# Fitting an antibody to an ABM domain protein

The surface covered by this antibody Fv is mostly helical, bordered by strands and loops, and mixes hydrophobic side chains with charged ones. It belongs to an ABM domain-containing protein from the Terrabacteria group.

Target: MTDPVELPDDDLEIALLHLIFNAANASELTPVLAKYVVMTRNEEACRNVDLCVSFTDPNQFVIIEKWDSEDAARAHFDSPVMVEMAEACSGLLVGRPEIDLLQGLSAHDLN

Starting antibody: VH: QVQLVQSGAEVKKPGSSVKVSCKASGGNSYSLVFHWVRQAPGQGLEWIGRISLYDGEANYNQKFKGRATITADKSTSTAYMELSSLRSEDTAVYYCARLKGFFSNDPDYWGQGTLVTVSS VL: QIQLTQSPSSLSASVGDRVTITCSASSSSDYFYWYQQKPGKAPKAWIYYIDELESGVPSRFSGSGSGTDYTLTISSLQPEDFATYYCQQERSMPATFGGGTKVEIK

Computed backbone of the complex, before any changes:
């Protein structure tokens, strides 16, 4: 048996999008991101979307999205919902946000 | 970084067709969409259409519908644009591009361009 | 389809001049990009989403606008700013470009 122990994960194709925003105006950014979350949850391949704010930086927002596949997450990246959110963020950010596309390696205990 | 590498220059006769390829390499692109844009000598940029590698759906500028065919091969991350019934006014540099820049770590990417010359 | 009208189509200006390029959309617009293109080169993304400069773009460049009218401004023109500048929208299909503004030095 190789070390470390392999993770038992029957959903290895699950993809996550991890979006990081730095607010110039947190009170105005929050409703923009909340709308994005609602609209994204309605997409067929979306398993979940969480909107988070950092405990240690109240101007840092993180959105964690779970998608049925890498392809579904990539299709969402180009979606009208993403474009609408990007436009609504105008003037509300410090710098441009970051995005990361991640492979799920463990069972998603939140499904 | 993503690199978009296009096929080489072509010389074509009027009435023929040309097929230009665009291969994405480098593993960091988030977008699955290729755009095709052309530029005639001394002229501006003209959008031809786009294709999504996710579902193979292509969308066209109405000006080119009926003459342009955009396809893709997801397994090779390659998009293709074919233009038929060529005329001298189709002489242009043809670009493929990924046109997204909202996120700091996913800027726009453009191919080097493919010169297509249509002459008798 | 949204049509973008850029003006002027060309201009000549001296080093140090303030240069303003405008782009007007045929209907209320959503998201605008600006591109810089030098002869023989592919276009480069220059300004994203109205006023966000791409990495490496000098601070003498700025973008502004709302509704149907958008501008690109160069506060003090430099010799390396010789280029053609294009506006672009992509919210509505088809994606469209303005006709371009060629900036030349007197």
């Amino acid at each position: 048996m190789t070390d470390p122990v392999e993770l038992p994960d029957d959903d290895l194709e699950i993809a996550l999008l991890h979006l990081i925003f730095n607010a110039a105006n947190a009170s105005e950014l929050t409703p923009v991101l909340a709308k994005y979350v609602v609209m994204t949850r309605n997409e067929e391949a979306c398993r979940n979307v969480d909107l988070c704010v950092s405990f240690t930086d109240p101007n840092q927002f993180v959105i964690i999205e779970k998608w049925d596949s890498e392809d579904a997450a990539r299709a969402h990246f180009d979606s009208p919902v993403m474009v609408e959110m990007a436009e609504a963020c105008s003037g509300l950010l410090v710098g441009r946000p970051e995005i990361d596309l991640l492979q799920g390696l463990s069972a998603h205990d939140l499904n | 970084q993503v690199q978009l590498v296009q096929s080489g220059a072509e010389v074509k006769k009027p009435g023929s067709s040309v097929k230009v390829s665009c291969k994405a390499s480098g593993g960091n692109s988030y977008s699955l969409v290729f755009h095709w844009v052309r530029q005639a000598p001394g002229q501006g940029l003209e959008w031809i259409g786009r294709i999504s590698l996710y579902d193979g759906e292509a969308n066209y500028n109405q000006k080119f519908k009926g003459r342009a065919t955009i396809t893709a091969d997801k397994s090779t991350s390659t998009a293709y644009m074919e233009l038929s019934s060529l005329r001298s006014e189709d002489t242009a540099v043809y670009y493929c591009a990924r046109l997204k820049g909202f996120f700091s770590n996913d800027p726009d990417y453009w191919g080097q361009g493919t010169l297509v010359t249509v002459s008798s | 389809q949204i049509q973008l009208t850029q003006s002027p189509s060309s201009l000549s200006a001296s080093v140090g001049d303030r240069v303003t390029i405008t782009c007007s959309a045929s209907s209320s617009s959503d998201y605008f990009y600006w591109y810089q293109q030098k002869p023989g080169k592919a276009p480069k993304a220059w300004i994203y989403y109205i006023d966000e400069l791409e990495s490496g773009v000098p601070s003498r460049f700025s973008g502004s606008g709302s509704g149907t009218d958008y501008t690109l401004t160069i506060s003090s023109l430099q010799p390396e700013d010789f280029a053609t500048y294009y506006c672009q929208q992509e919210r509505s299909m088809p994606a469209t470009f303005g006709g371009g503004t060629k900036v030349e030095i007197k």

All structures here were modeled, and every effect on binding is a prediction, not a measurement. Numbering runs sequentially along each chain, and residues without a VH or VL label belong to the target. Each candidate was built on the best design so far, the baseline, and compared with it.

1. The antibody was changed by VH V33N + VL D30N. VH Val33 had rested against Asp78, while VL Asp30 sat near the similarly charged Glu87. No net effect on binding was predicted, so the baseline stayed. VH Asn33 hydrogen-bonded to Asp78 and VL Asn30 lay against Glu87 and Ser90, but these plausible contacts added up to no clear advantage.

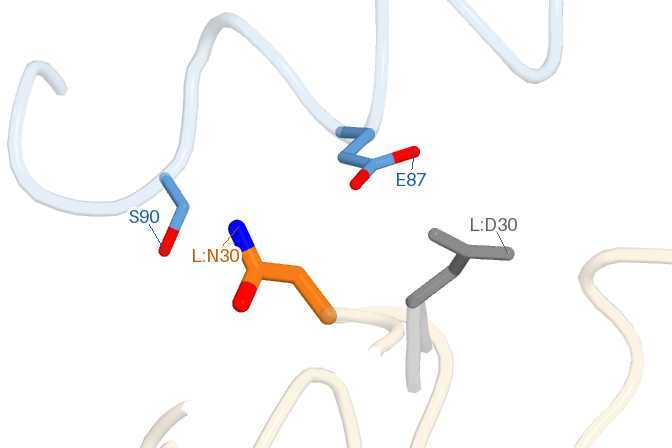
VL D30N with Glu87 and Ser90, showing the old side chain in gray, the new one in orange and target residues in blue. In every panel, a dashed line is a polar contact in that particular model; some don't hold up in repeat predictions, and the text doesn't count them.

2. Next came VH Y30I + VH D55N. VH Tyr30 had covered Phe77, Ile99, Asp100 and Leu101 and hydrogen-bonded to the Ile99 backbone; VH Asp55 had no steady partner. Predicted binding improved, and both mutations were kept. VH Ile30 preserved the packing without that hydrogen bond, and VH Asn55 reached Ala75. Isoleucine may suit this largely hydrophobic patch, and shedding a charge may help near an acidic helix, but neither mutation was tested alone.

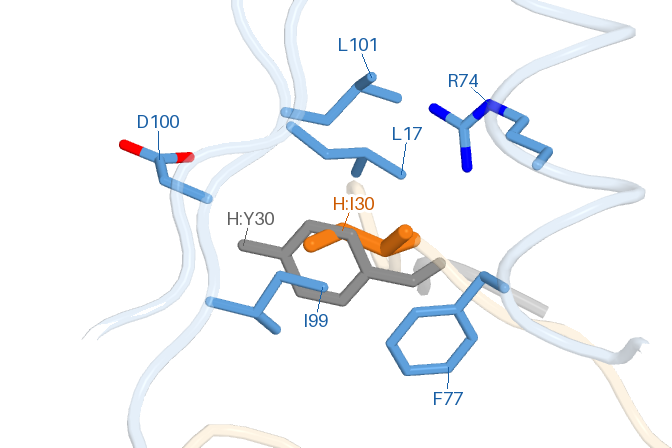
VH Y30I with Leu17, Arg74, Phe77, Ile99, Asp100 and Leu101.

3. VH S31G + VH N55F replaced a serine that touched Phe77 and hydrogen-bonded to Asp78, along with the asparagine beside Ala75. The pair was predicted to be strongly affinity-lowering and was dropped. The antibody could not be placed reliably on the target. Losing the hydroxyl, adding a bulky ring, or both could have been responsible.

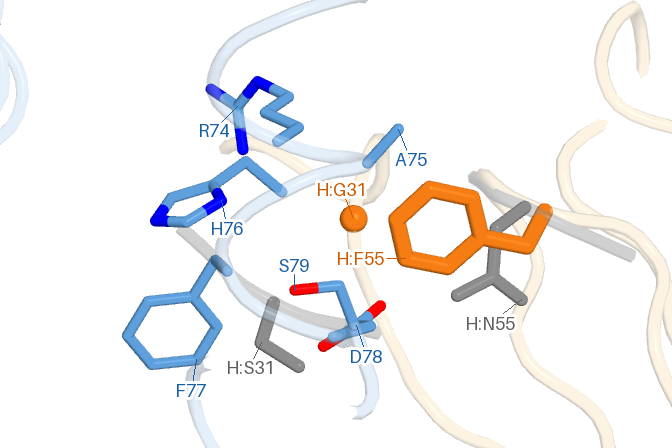
VH S31G + VH N55F with the target stretch from Arg74 to Ser79.

4. VH S31N altered only the serine facing Phe77 and Asp78. This candidate was expected to associate far less readily than the baseline and was set aside. VH Asn31 still touched Phe77 but lost the bond to Asp78, suggesting that a longer polar side chain could not reproduce serine's geometry.

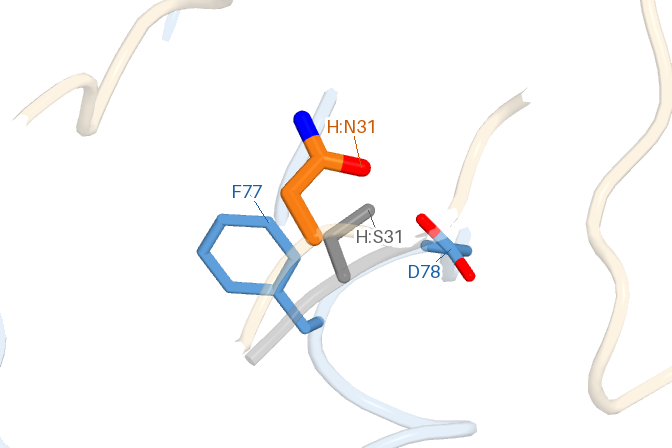
VH S31N with Phe77 and Asp78.

5. VH F102E put an acid in CDR-H3, where phenylalanine had contacted Ala86, Leu93 and Pro97. The candidate gained predicted affinity and became the baseline. VH Glu102 kept the Ala86 contact but lay near the negative Glu87, so local chemistry did not explain the gain. New hydrogen bonds elsewhere, from VH Tyr54 to Arg74 and from the VH Leu32 backbone to Asp78, may have contributed, although other contacts were lost.

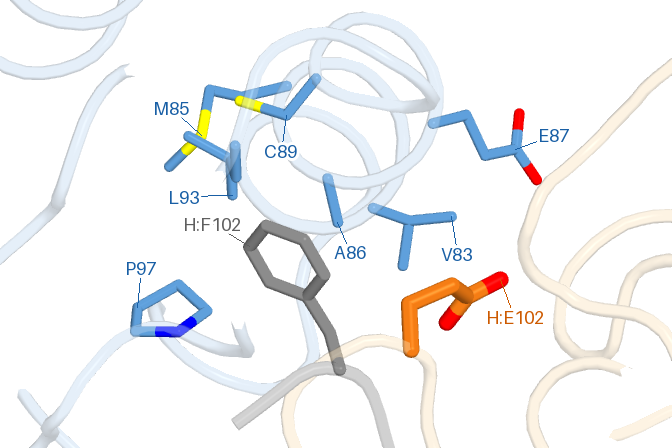
VH F102E with nearby residues including Ala86, Glu87, Leu93 and Pro97.

6. CDR-L3 was changed by VL S92P, at a serine that leaned on Val83. What followed was a predicted impairment of binding, and the serine stayed. The proline only grazed Glu87, and VH Arg50 lost its hydrogen bond to the Asp78 backbone. Proline's rigid ring may have reshaped the loop unfavorably.

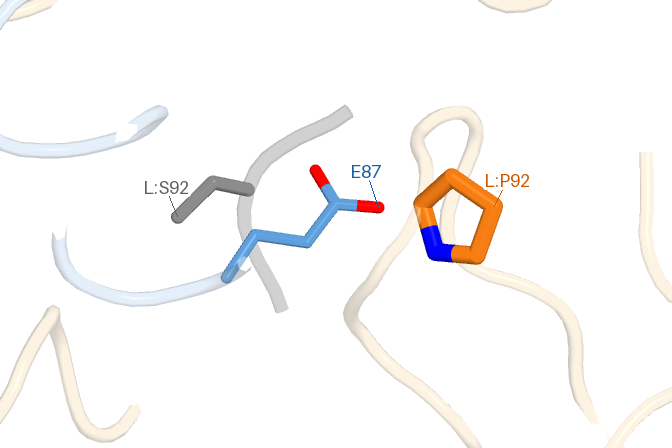
VL S92P with Glu87.

7. VH S31V placed a branched hydrocarbon where serine had met Phe77 and Asp78. Modeled binding worsened sharply, and the mutation was discarded. Valine found no stable contact, the antibody shifted, and the backbones of VH Ser29 and VH Ile30 let go of Arg74. A new salt bridge from VH Arg98 to Asp78 did not compensate. The serine probably helped seat the whole of CDR-H1.

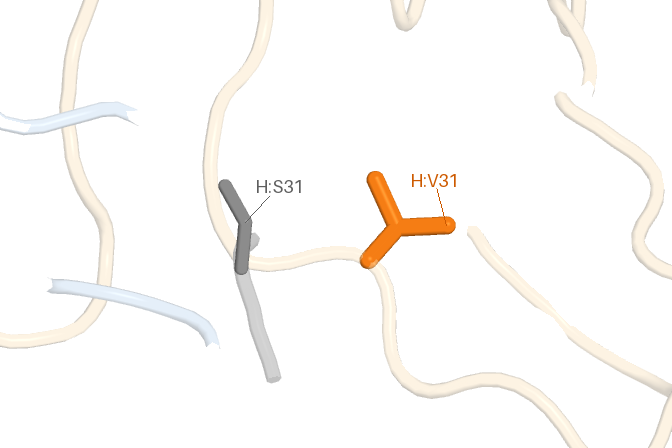
A close view of VH S31V.

8. VH S52H enlarged a CDR-H2 serine that sat against Asp78 and hydrogen-bonded to it. The prediction classed it as strongly affinity-lowering, leaving the baseline unchanged. Histidine touched Asp78 without the bond, while VH Tyr54 lost its hold on Arg74 and VH Asn55 its bond to the Ala75 backbone. The ring was probably too large to fit without disturbing its neighbors.

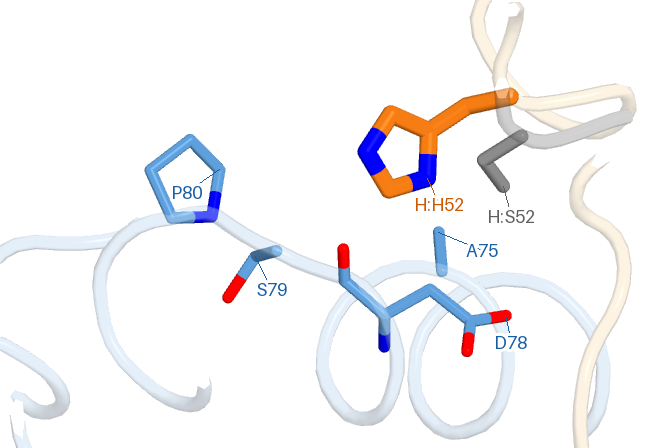
VH S52H with Ala75, Asp78, Ser79 and Pro80.

9. VH I30Q + VH S31N replaced the isoleucine lying on Phe77, Asp100 and Leu101 and the serine bonded to Asp78. The candidate was predicted to associate much less readily than the baseline and was not kept. No trustworthy bound arrangement emerged. VH S31N had already been damaging alone, so the glutamine's share remained unknown.

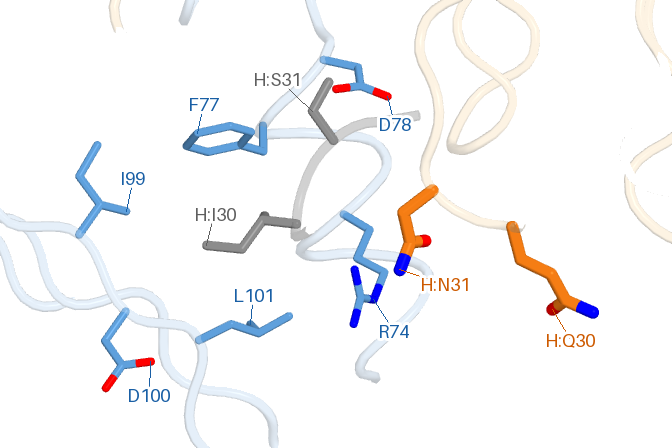
VH I30Q + VH S31N with Arg74, Phe77, Asp78, Ile99, Asp100 and Leu101.

10. VH S104Y introduced an aromatic ring where serine only brushed Arg96. The candidate kept about the same predicted affinity, and the baseline stood. Tyrosine made equally little contact with Arg96, so the position apparently had room for bulk but offered it little to grip.

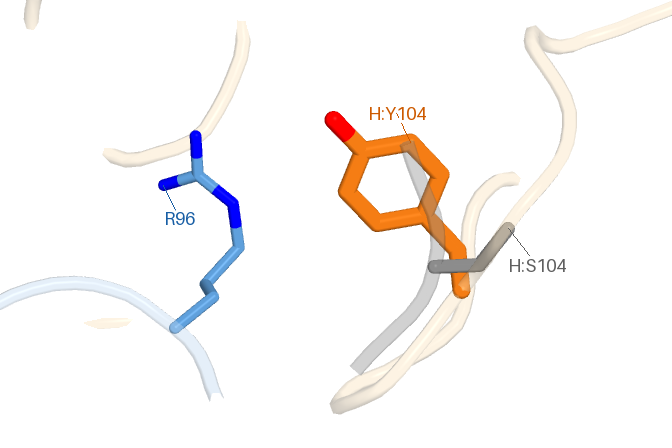
VH S104Y with Arg96.

11. Both chains were changed in VH I30Y + VL D30Y. VH Ile30 had covered the patch around Phe77, and VL Asp30 had hydrogen-bonded to Ser90 and the Gly91 backbone. A severe impairment of binding was predicted, and the pair was dropped. The model gave no dependable placement. Since the starting antibody had accommodated VH Tyr30, crowding by VL Tyr30 was a reasonable suspect, though it was never isolated.

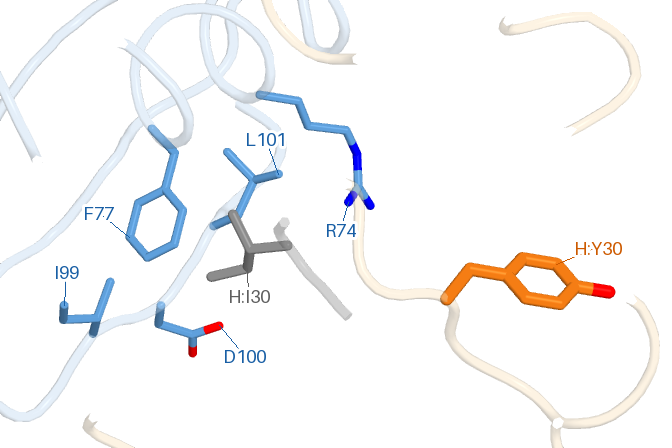
VH I30Y with Arg74, Phe77, Ile99, Asp100 and Leu101.

12. VL P94Q replaced a CDR-L3 proline that made no lasting contact with the target. Computed binding improved, making this the new baseline. Glutamine had no steady partner either, but the VL Ser92 backbone gained a hydrogen bond to Glu87 and VL Asp30 gained one to Ser90, while a few other contacts lapsed. The benefit was probably indirect, with the loop settling differently once freed of proline.

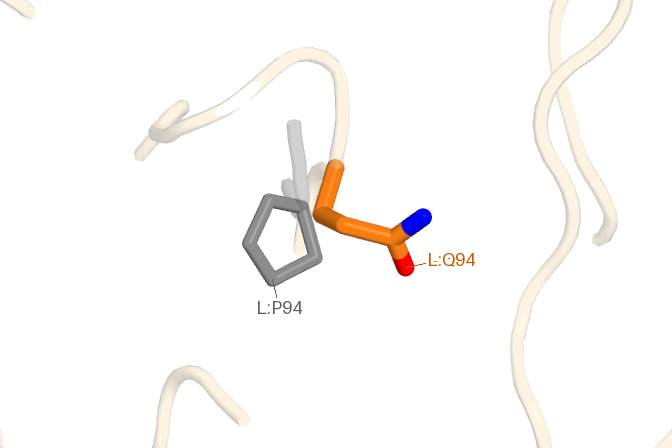
A close view of VL P94Q.

13. VL E90S removed a CDR-L3 acid that had no consistent target partner. It was predicted to be affinity-preserving and was not adopted. The serine also stayed out of contact, which may explain why the charge mattered little.

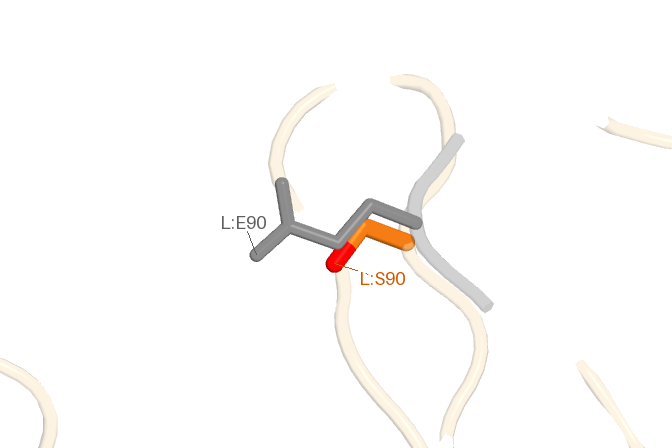
A close view of VL E90S.

14. VL M93L exchanged the methionine resting on Pro80 and Val83 for leucine. This candidate was expected to associate about as readily as the baseline, so methionine remained. Leucine covered the same residues, suggesting that either medium-sized hydrophobic side chain could serve.

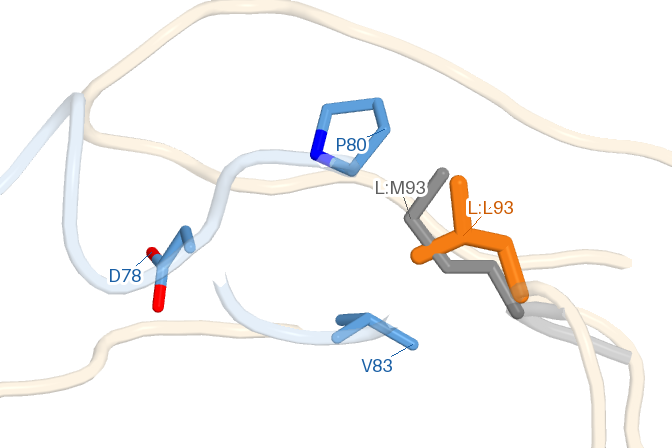
VL M93L with Asp78, Pro80 and Val83.

15. VH S31Y + VH E57V altered the serine at Phe77 and Asp78 and a glutamate that skimmed Pro80. The candidate suffered a large loss of predicted affinity and was rejected. Its position on the target was too uncertain to read contacts from. Trouble from losing VH Ser31 would fit the earlier substitutions, but the valine could not be cleared.

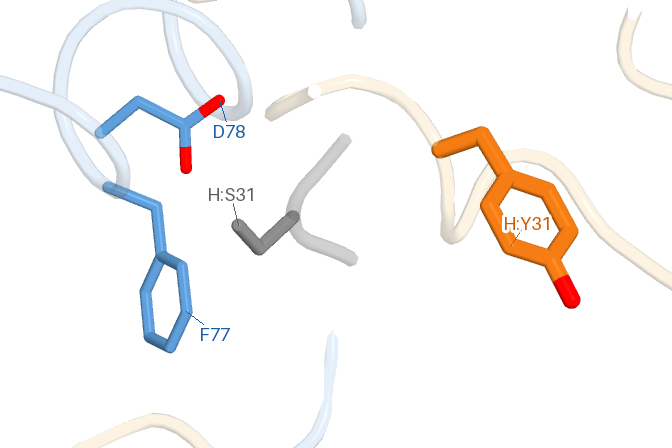
VH S31Y with Phe77 and Asp78.

16. CDR-H3 was changed by VH N105E, at an asparagine hydrogen-bonded to Arg96. No net effect on binding followed in the model, and asparagine stayed. Glutamate formed a salt bridge with Arg96, while VH Phe103 lost contact with Cys89. That loss, or the cost of stripping water from the charges, may have offset the new pairing.

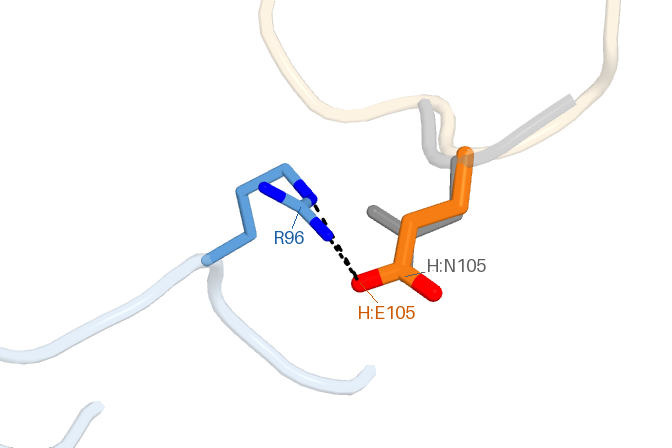
VH N105E with Arg96.

The best design was candidate 12, carrying VH Y30I + VH D55N + VH F102E + VL P94Q. It was predicted to bind far better than the starting antibody, and its interface was modeled with confidence.

Final antibody: VH: QVQLVQSGAEVKKPGSSVKVSCKASGGNSISLVFHWVRQAPGQGLEWIGRISLYNGEANYNQKFKGRATITADKSTSTAYMELSSLRSEDTAVYYCARLKGEFSNDPDYWGQGTLVTVSS VL: QIQLTQSPSSLSASVGDRVTITCSASSSSDYFYWYQQKPGKAPKAWIYYIDELESGVPSRFSGSGSGTDYTLTISSLQPEDFATYYCQQERSMQATFGGGTKVEIK

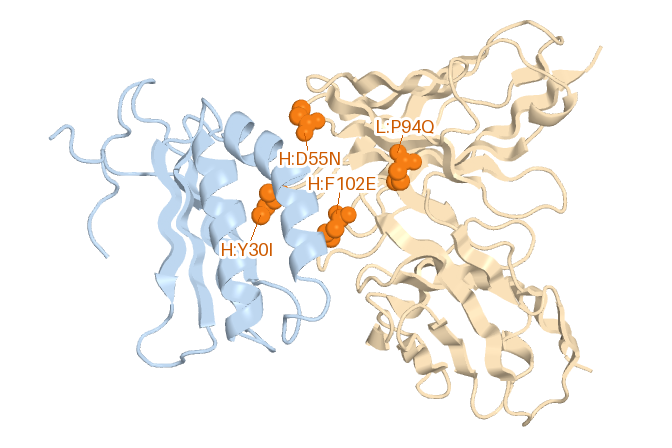
The final complex, with the target in pale blue, the antibody in pale orange and the side chains that differ from the start as orange spheres.

For this target, the predictions favored above all small hydroxyl side chains around Asp78, supplied by VH Ser31 and VH Ser52. Beside them, the preferred design had hydrophobic VH Ile30 over Phe77 and the neighboring strand, and neutral VH Asn55 at Ala75, a pair whose benefit was only seen together. VH Phe103 filled a hydrophobic patch that included Phe21, Met82, Met85 and Ile99, although it was never varied. The predictions also preferred glutamate to phenylalanine at VH 102 and glutamine to proline at VL 94, possibly for indirect reasons.

Other positions were more forgiving: VL 93 accepted methionine or leucine against Pro80 and Val83, and VH 105 accepted asparagine or glutamate opposite Arg96. The models argued against replacing either serine at Asp78, against proline at VL 92 and, less certainly, against a bulky ring at VL 30.